# Substitutions in a minibinder against ParM

The target is the chromosome segregation protein ParM, or possibly one domain of it.

Target sequence: MNKKNRLSKNQKDALFILALLESKNKTNPVAVTKVRSMVESTRAGVLDPSNFRKGIHMLASRGLIEVGRYKDLSLAMKLTSLGRHDAAKIYRERTGEQLDIKNTEDEQITIFDNKEGLHHDI

Starting minibinder: MESAVEEFRDFLSEDDFEIFLAIIESNPELEEEAEEYAEVLRSIENPEEAREFARAVFSSFLASLLKQ

Folding the sequences together gives this model.
């Protein structure tokens, strides 16, 4: 049961994966299906795509991530500044390391980076 | 040119590989294991077997962090 402050296991795992990518300075949006596949690979069974997507949309509704689309209409997501705080806590709990949030000027609040990933012209 | 773990790049998707690197860099014990597994991966001649091995290593590493 997910209360206002709680994150589901899927949501925590998604935020953690996004934090891992940011620890590698990869702040571009990431395909939602890709993150689901990564989480699914760690579980004994398959993840229901609808349940996972609902969790992602709830993260977005709380302002923790931004959701957009690639050129092929697939969903992509990235951390917001607010979501990065939650992700950093999860990152520290699981790795023992601090997530280096290095750029402050370019990452003010909800800066919309132009999509510079694989499909820049979405 | 970093390390033996680059052997995983050809058998994982770009996003999987970036996550794999992030896990290793954040966890020294897994970094050491990854280098050992890279030697095993390099010895696998069958590409399908190499891909399965690389994905299994990736999944195991990610699972260890997701389970806390």

Every structure described here, and every rise, fall or lack of change in binding, is computed rather than measured.

## Trial 1: S59G

With S59G, the predicted association of the binder with the target deteriorates. In the starting design, S59 lies on the binder's fourth helix, where it rests against target S41 and forms a hydrogen bond with it. The glycine variant cannot be placed on the target with confidence, so its contacts are unknown. Glycine has no side chain to offer S41 and also tends to destabilize helices, and either could explain the loss. The starting design is kept.

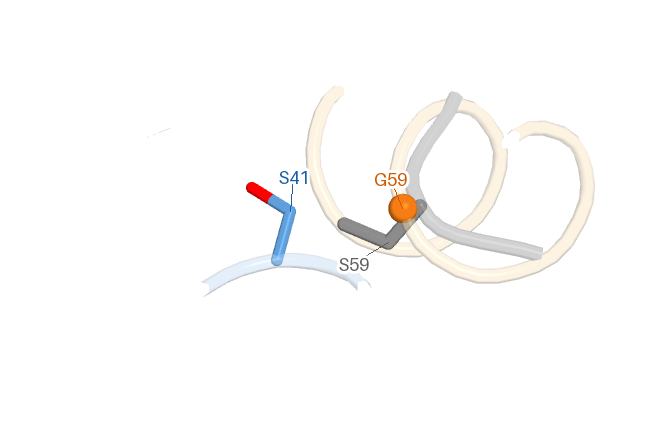
S59G beside target S41, with the old side chain in gray, the new one in orange and target residues in blue. Only one of the repeated predictions is pictured each time, with dashes for its possible hydrogen bonds; some don't hold up in repeat predictions, and the text doesn't count them.

## Trial 2: A22S/S26G

The predicted outcome of A22S/S26G is a loss of binding. Both positions belong to the binder's second helix, where A22 lies against target L20 and K24, and S26 against target T95. The variant has no dependable binding geometry. Serine brings a hydroxyl group toward a leucine, and glycine removes the side chain that meets T95, but their effects cannot be separated here. Neither is carried forward.

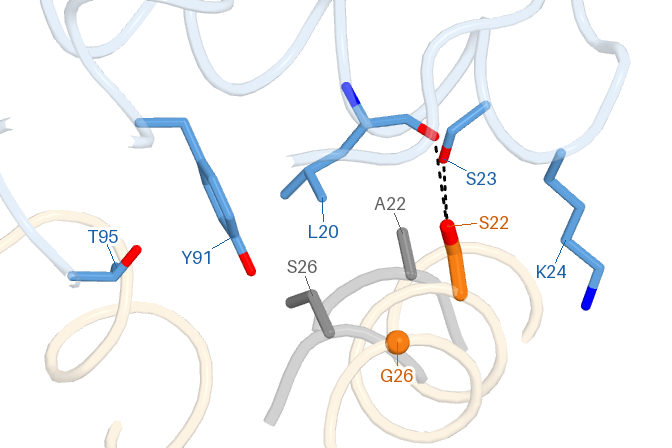
A22S/S26G with target L20, S23, K24, Y91 and T95.

## Trial 3: I23A/A63S

With I23A/A63S, the binder is expected to bind less tightly. Binder I23, on the second helix, only grazes target L20, while A63, on the fourth, sits against target T42. How the variant would dock is uncertain. Both substitutions reduce nonpolar character, which might weaken the interface or the packing of the binder's own helices, and either could be responsible. The starting design remains the best so far.

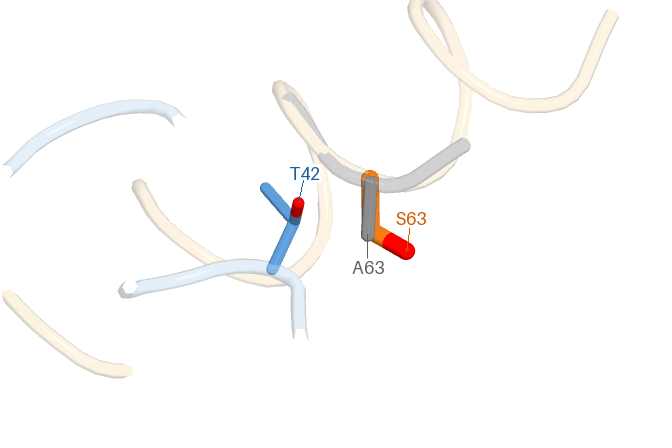
The A63S substitution beside target T42.

## Trial 4: L21N/L66N

Predicted affinity after L21N/L66N stands below that of the starting design. Binder L21 makes only glancing contact with target K24, whereas L66, near the end of the fourth helix, nestles among target D13, F16 and T42. No reliable arrangement of the complex emerges for the variant. Asparagine is polar, favors helices less than leucine and is a poor partner for a phenylalanine ring. The broader contacts of L66 make it the likelier source of the loss, though this pair cannot establish that. Both leucines stay.

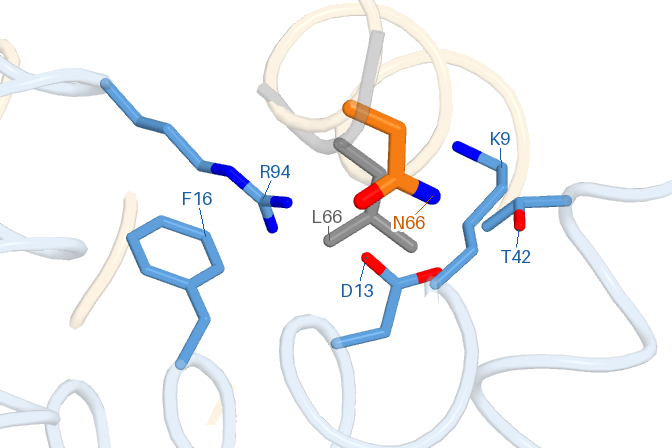
L66N, with the variant laid onto the earlier design's pose, among target K9, D13, F16, T42 and R94.

## Trial 5: I19L/A22Y

With I19L/A22Y, the modelled association weakens. Binder I19, on the second helix, meets a hydrophobic patch formed by target L20, L21 and M38, and A22 lies a turn further along, against L20 and K24. The variant's position on the target is unresolved. Leucine redistributes the bulk of isoleucine, and tyrosine puts a large ring in place of a methyl group, so crowding is plausible at either site. The pair is set aside.

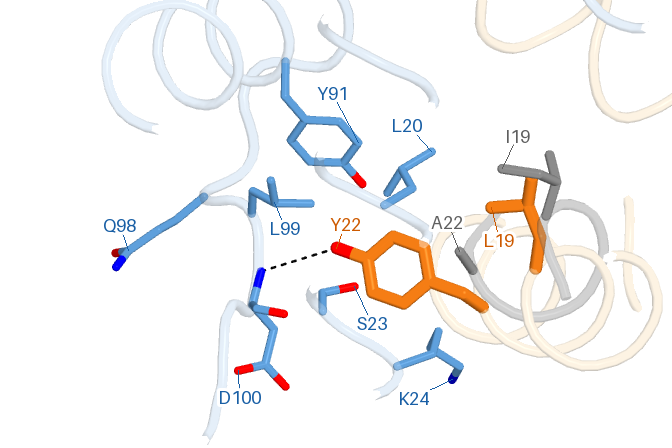
I19L/A22Y with target L20, S23, K24, Y91, Q98, L99 and D100.

## Trial 6: I19V

The predicted outcome of I19V is a large gain in binding. Where isoleucine touches target L20, L21 and M38, valine keeps L21 and M38 and gives up L20. In the resulting model, binder I23 lies properly against L20, and binder L62 reaches target I17.

A lost contact does not in itself explain such a gain. Valine keeps the branched, nonpolar shape of isoleucine with one carbon fewer, and one reading is that the smaller side chain lets its neighbors settle more snugly onto the target. The I19V variant becomes the best design so far.

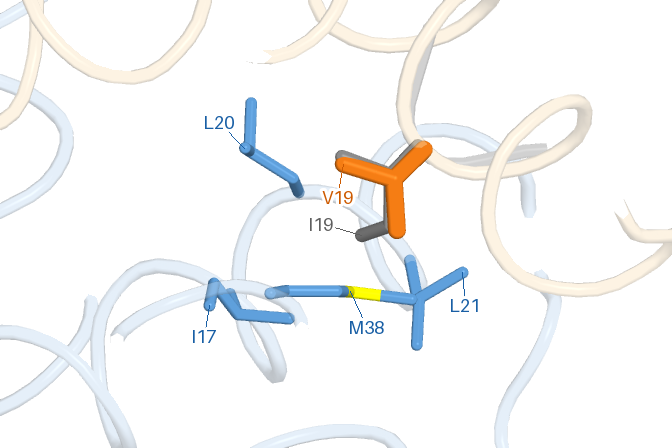
I19V with target I17, L20, L21 and M38.

## Trial 7: I23V

With I23V added, the binder is expected to bind about as tightly as the best design so far. Valine rests on target L20 just as isoleucine does. Elsewhere, binder S59 recovers its hydrogen bond to target S41, which is absent from the I19V model, and binder L62 loses touch with target I17. The extra carbon of isoleucine appears dispensable as long as a nonpolar group still covers L20. With no clear advantage to valine, I23 is retained.

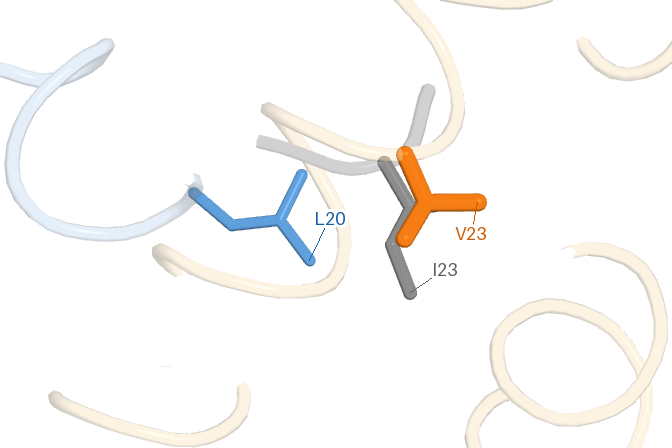
I23V beside target L20.

## Trial 8: A63L

Predicted affinity after A63L falls below that of the best design so far. Alanine and leucine both lie against target T42, and the larger side chain finds no additional partner. The contacts alone do not account for the decline. Possibly the fourth helix passes so close to T42 that a methyl group fits comfortably and a leucine is awkward. Alanine is kept.

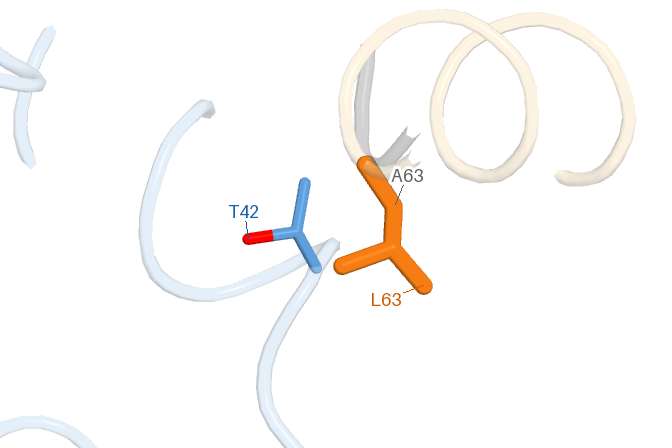
A63L beside target T42.

## Trial 9: L62V

With L62V, the predicted association deteriorates sharply. Binder L62 extends from the fourth helix to target I17, M38 and T42, and with valine there the complex can no longer be modelled with confidence. Valine is shorter, branches next to the backbone and suits a helix less well, so it probably fails to fill the space among these residues. The same residue that helps at position 19 is thus costly at 62, which suggests that fit matters as much as hydrophobicity. L62 stays.

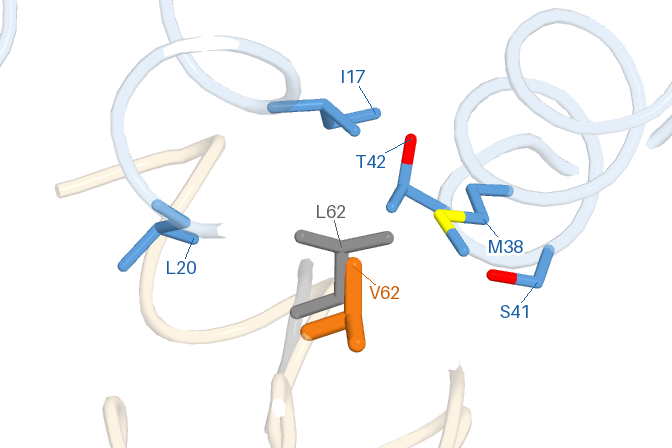
L62V with target I17, L20, M38, S41 and T42.

## Trial 10: I23Q

The predicted outcome of I23Q is a large loss of binding. Isoleucine sits firmly against target L20, but glutamine merely brushes it. A leucine side chain offers no hydrogen-bonding partner to an amide, so glutamine probably gives up hydrophobic contact without compensation. Together with the tolerance of valine, this suggests that position 23 needs a nonpolar side chain more than it needs an exact length. The substitution is dropped.

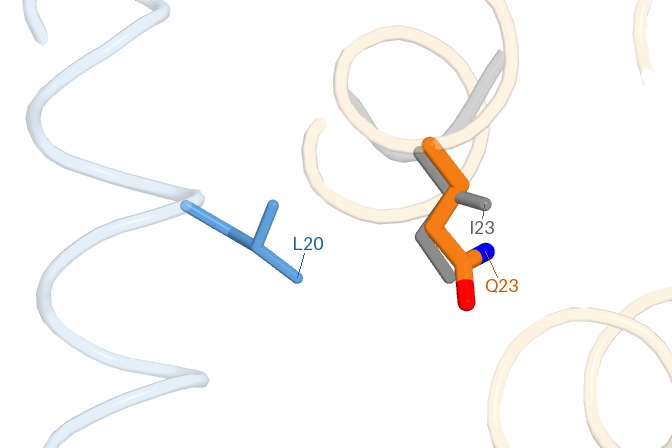
I23Q beside target L20.

## Trial 11: I23V/L62A

With I23V/L62A, the binder is expected to bind far less tightly. Beforehand, binder I23 covers target L20 and L62 contacts target I17, M38 and T42. Afterward, no trustworthy placement is found. Because I23V alone is about neutral, suspicion falls on L62A, although an effect of the combination is not excluded. Alanine would leave even more space empty than valine does, in keeping with a need for the full reach of leucine. The best design so far still carries only I19V.

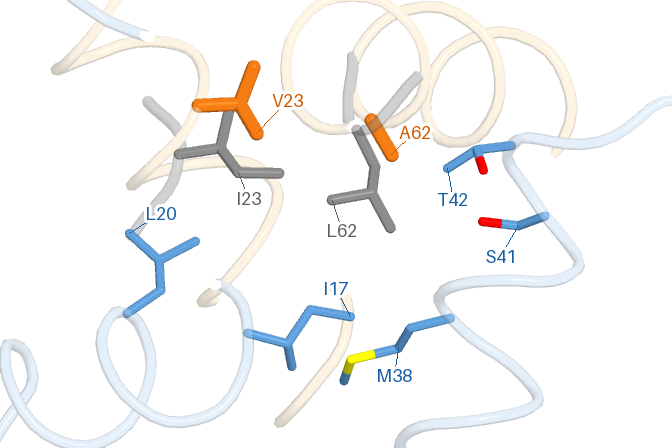
I23V/L62A with target I17, L20, M38, S41 and T42.

## Trial 12: S26G

Predicted affinity after S26G, now made on its own, is lower than that of the best design so far. Serine rests against target T95, whereas glycine only skims Y91, T95 and E97. Binder V19 gains contact with target L20, but this is evidently not enough to compensate. The likely costs are the loss of a small side chain against T95 and greater flexibility in the second helix. S26 is retained.

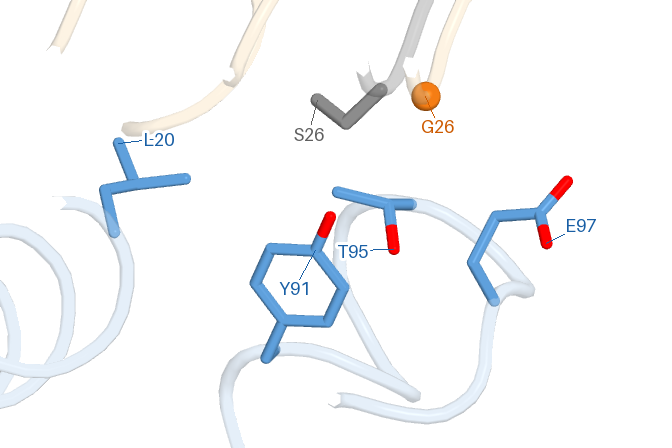
S26G with target L20, Y91, T95 and E97.

## Trial 13: S59G

With S59G, this time in the presence of I19V, the modelled association again weakens. Here the variant's contacts can be read: serine lies against target S41, while glycine makes only faint contact with S41 and T42. Since S59 has no hydrogen bond to S41 in the best design so far, the loss of that bond cannot be the whole explanation. Poorer packing or a less stable helix would fit both trials of this substitution. Serine stays.

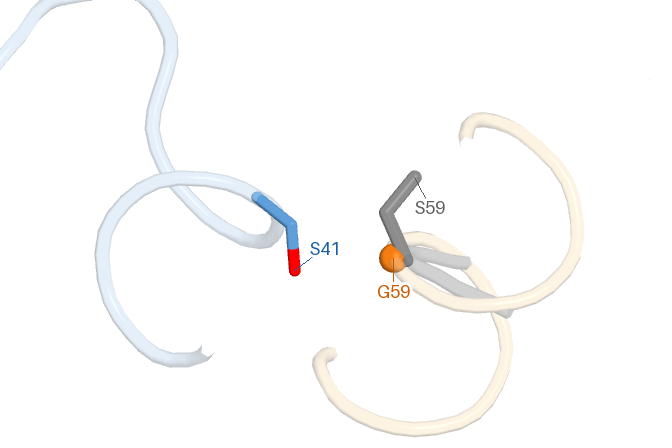
S59G beside target S41.

## Trial 14: L66M

The predicted outcome of L66M is a gain in binding. Methionine preserves the contacts of leucine with target D13, F16 and T42, adds target I17, and forms a hydrogen bond through its backbone to target K9. Binder L62 meanwhile loses its contact with I17. The longer, unbranched and flexible side chain can plausibly reach further along this surface while remaining a good partner for the ring of F16. L66M joins I19V in the best design so far.

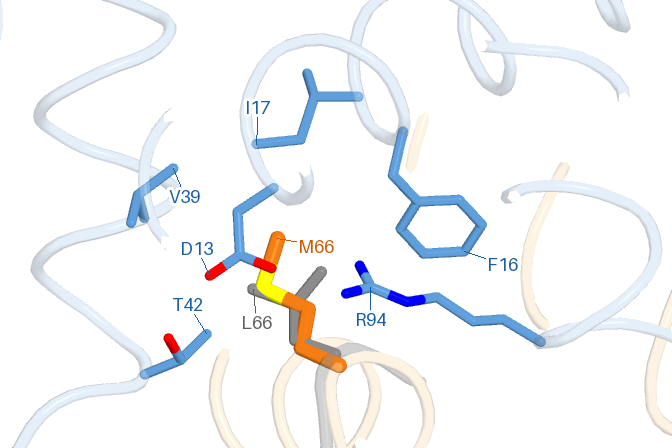
L66M with target D13, F16, I17, V39, T42 and R94.

## Trial 15: S13D/D15L

With S13D/D15L, the binder is expected to bind much more tightly. Position 13 lies in the loop before the binder's second helix, where serine scarcely reaches target K34 in the best design so far. The new aspartate forms a salt bridge with that lysine. At position 15, early in the helix, leucine lies against K34 as aspartate did. Binder D16 also regains the salt bridge to K34 that it has in the starting design, while binder R55 loses a hydrogen bond to the backbone of target S37.

A lysine has a charged tip on a hydrocarbon stem, and the new arrangement seems to suit both, with carboxylates for the tip and leucine for the stem. The binder's net charge is unchanged, so placement may be what counts. Neither substitution is tested alone, so the credit belongs to the pair, and both are carried forward.

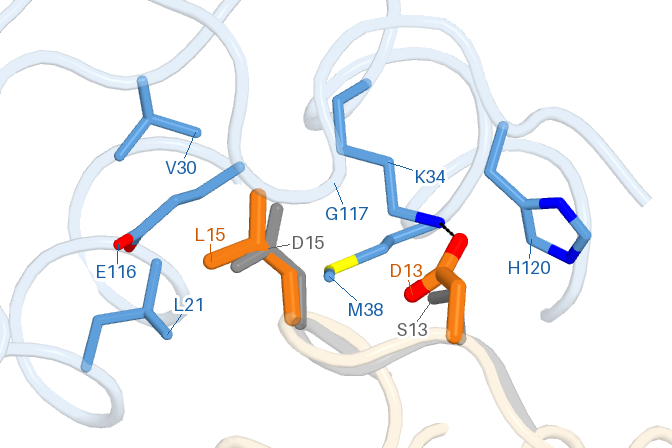
S13D/D15L with target L21, V30, K34, M38, E116, G117 and H120.

## Trial 16: F11Y

Predicted affinity after F11Y stands about level with that of the best design so far. Position 11 is on the binder's first helix, and neither phenylalanine nor tyrosine makes a lasting contact with the target. The added hydroxyl group appears to be tolerated but has no part in the interface. F11 is kept.

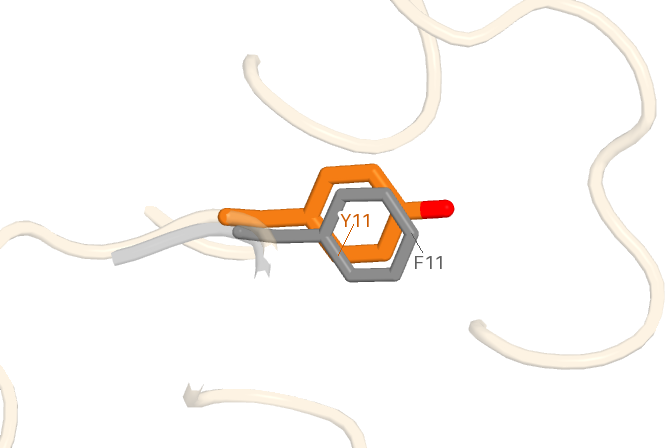
F11Y, with no target residue close enough to be drawn.

## Trial 17: S26A

With S26A, the predicted association holds about steady. Alanine lies against target T95 as serine does, so the hydroxyl group seems unnecessary. Set beside the loss with glycine, this suggests that a single side-chain carbon is enough, whether it serves to touch T95 or to steady the helix. The substitution is not adopted.

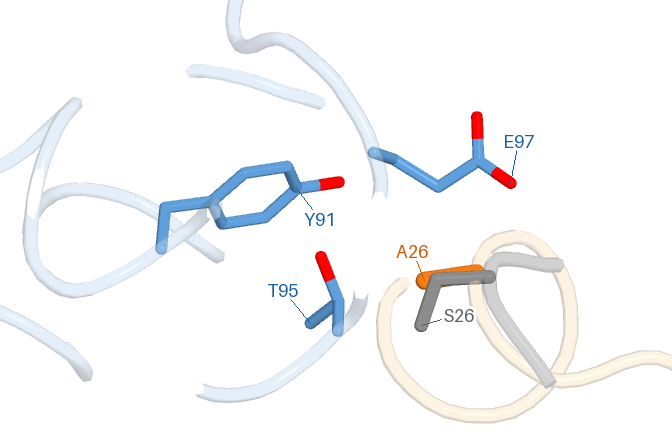
S26A with target Y91, T95 and E97.

## The final design

The best design overall carries S13D/D15L/I19V/L66M. It is predicted to bind far better than the starting design, and its interface is modelled with confidence.

Final sequence: MESAVEEFRDFLDELDFEVFLAIIESNPELEEEAEEYAEVLRSIENPEEAREFARAVFSSFLASLMKQ

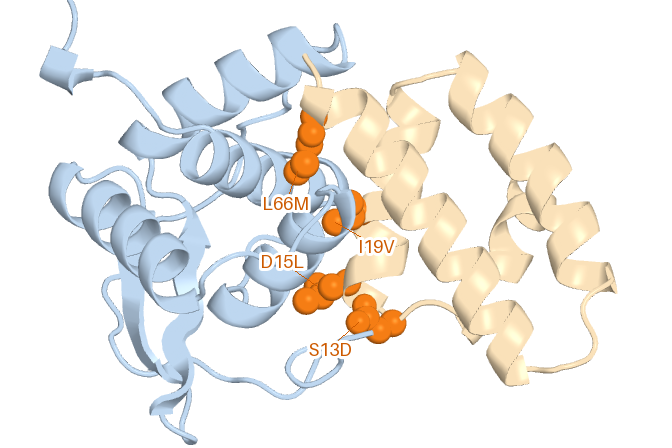
The whole final complex, with the target in pale blue, the binder in pale orange and the side chains that differ from the start as orange spheres.

## What this target wants from a binder

The predictions favor closely fitted nonpolar side chains on the binder's second and fourth helices. On the second, they favor valine over isoleucine at 19, against target L21 and M38, and either residue at 23, against target L20. On the fourth, they favor leucine at 62, against target M38 and T42, alanine at 63, against T42, and methionine at 66, against target D13, F16, I17 and T42. Binder F58 and L65 add contacts with M38 and F16, though neither is varied.

Around this core, the predictions favor acidic residues facing the target's lysines. Binder D13 and D16 pair with K34, with L15 alongside, and the untested E14 and E25 pair with K26 and K24. Binder R55 sits near the like charge of K34, but the value of replacing it is unknown. Small side chains serve where the binder meets target T95 and S41: serine or alanine at 26, and serine at 59.

The predictions disfavor glycine at 26 or 59, glutamine at 23, a shorter side chain at 62 and the bulk of leucine at 63. Serine or tyrosine at 22, leucine at 19, alanine at 23, serine at 63 and asparagine at 21 or 66 appear only in pairs predicted to weaken binding, so they call for caution without being individually ruled out.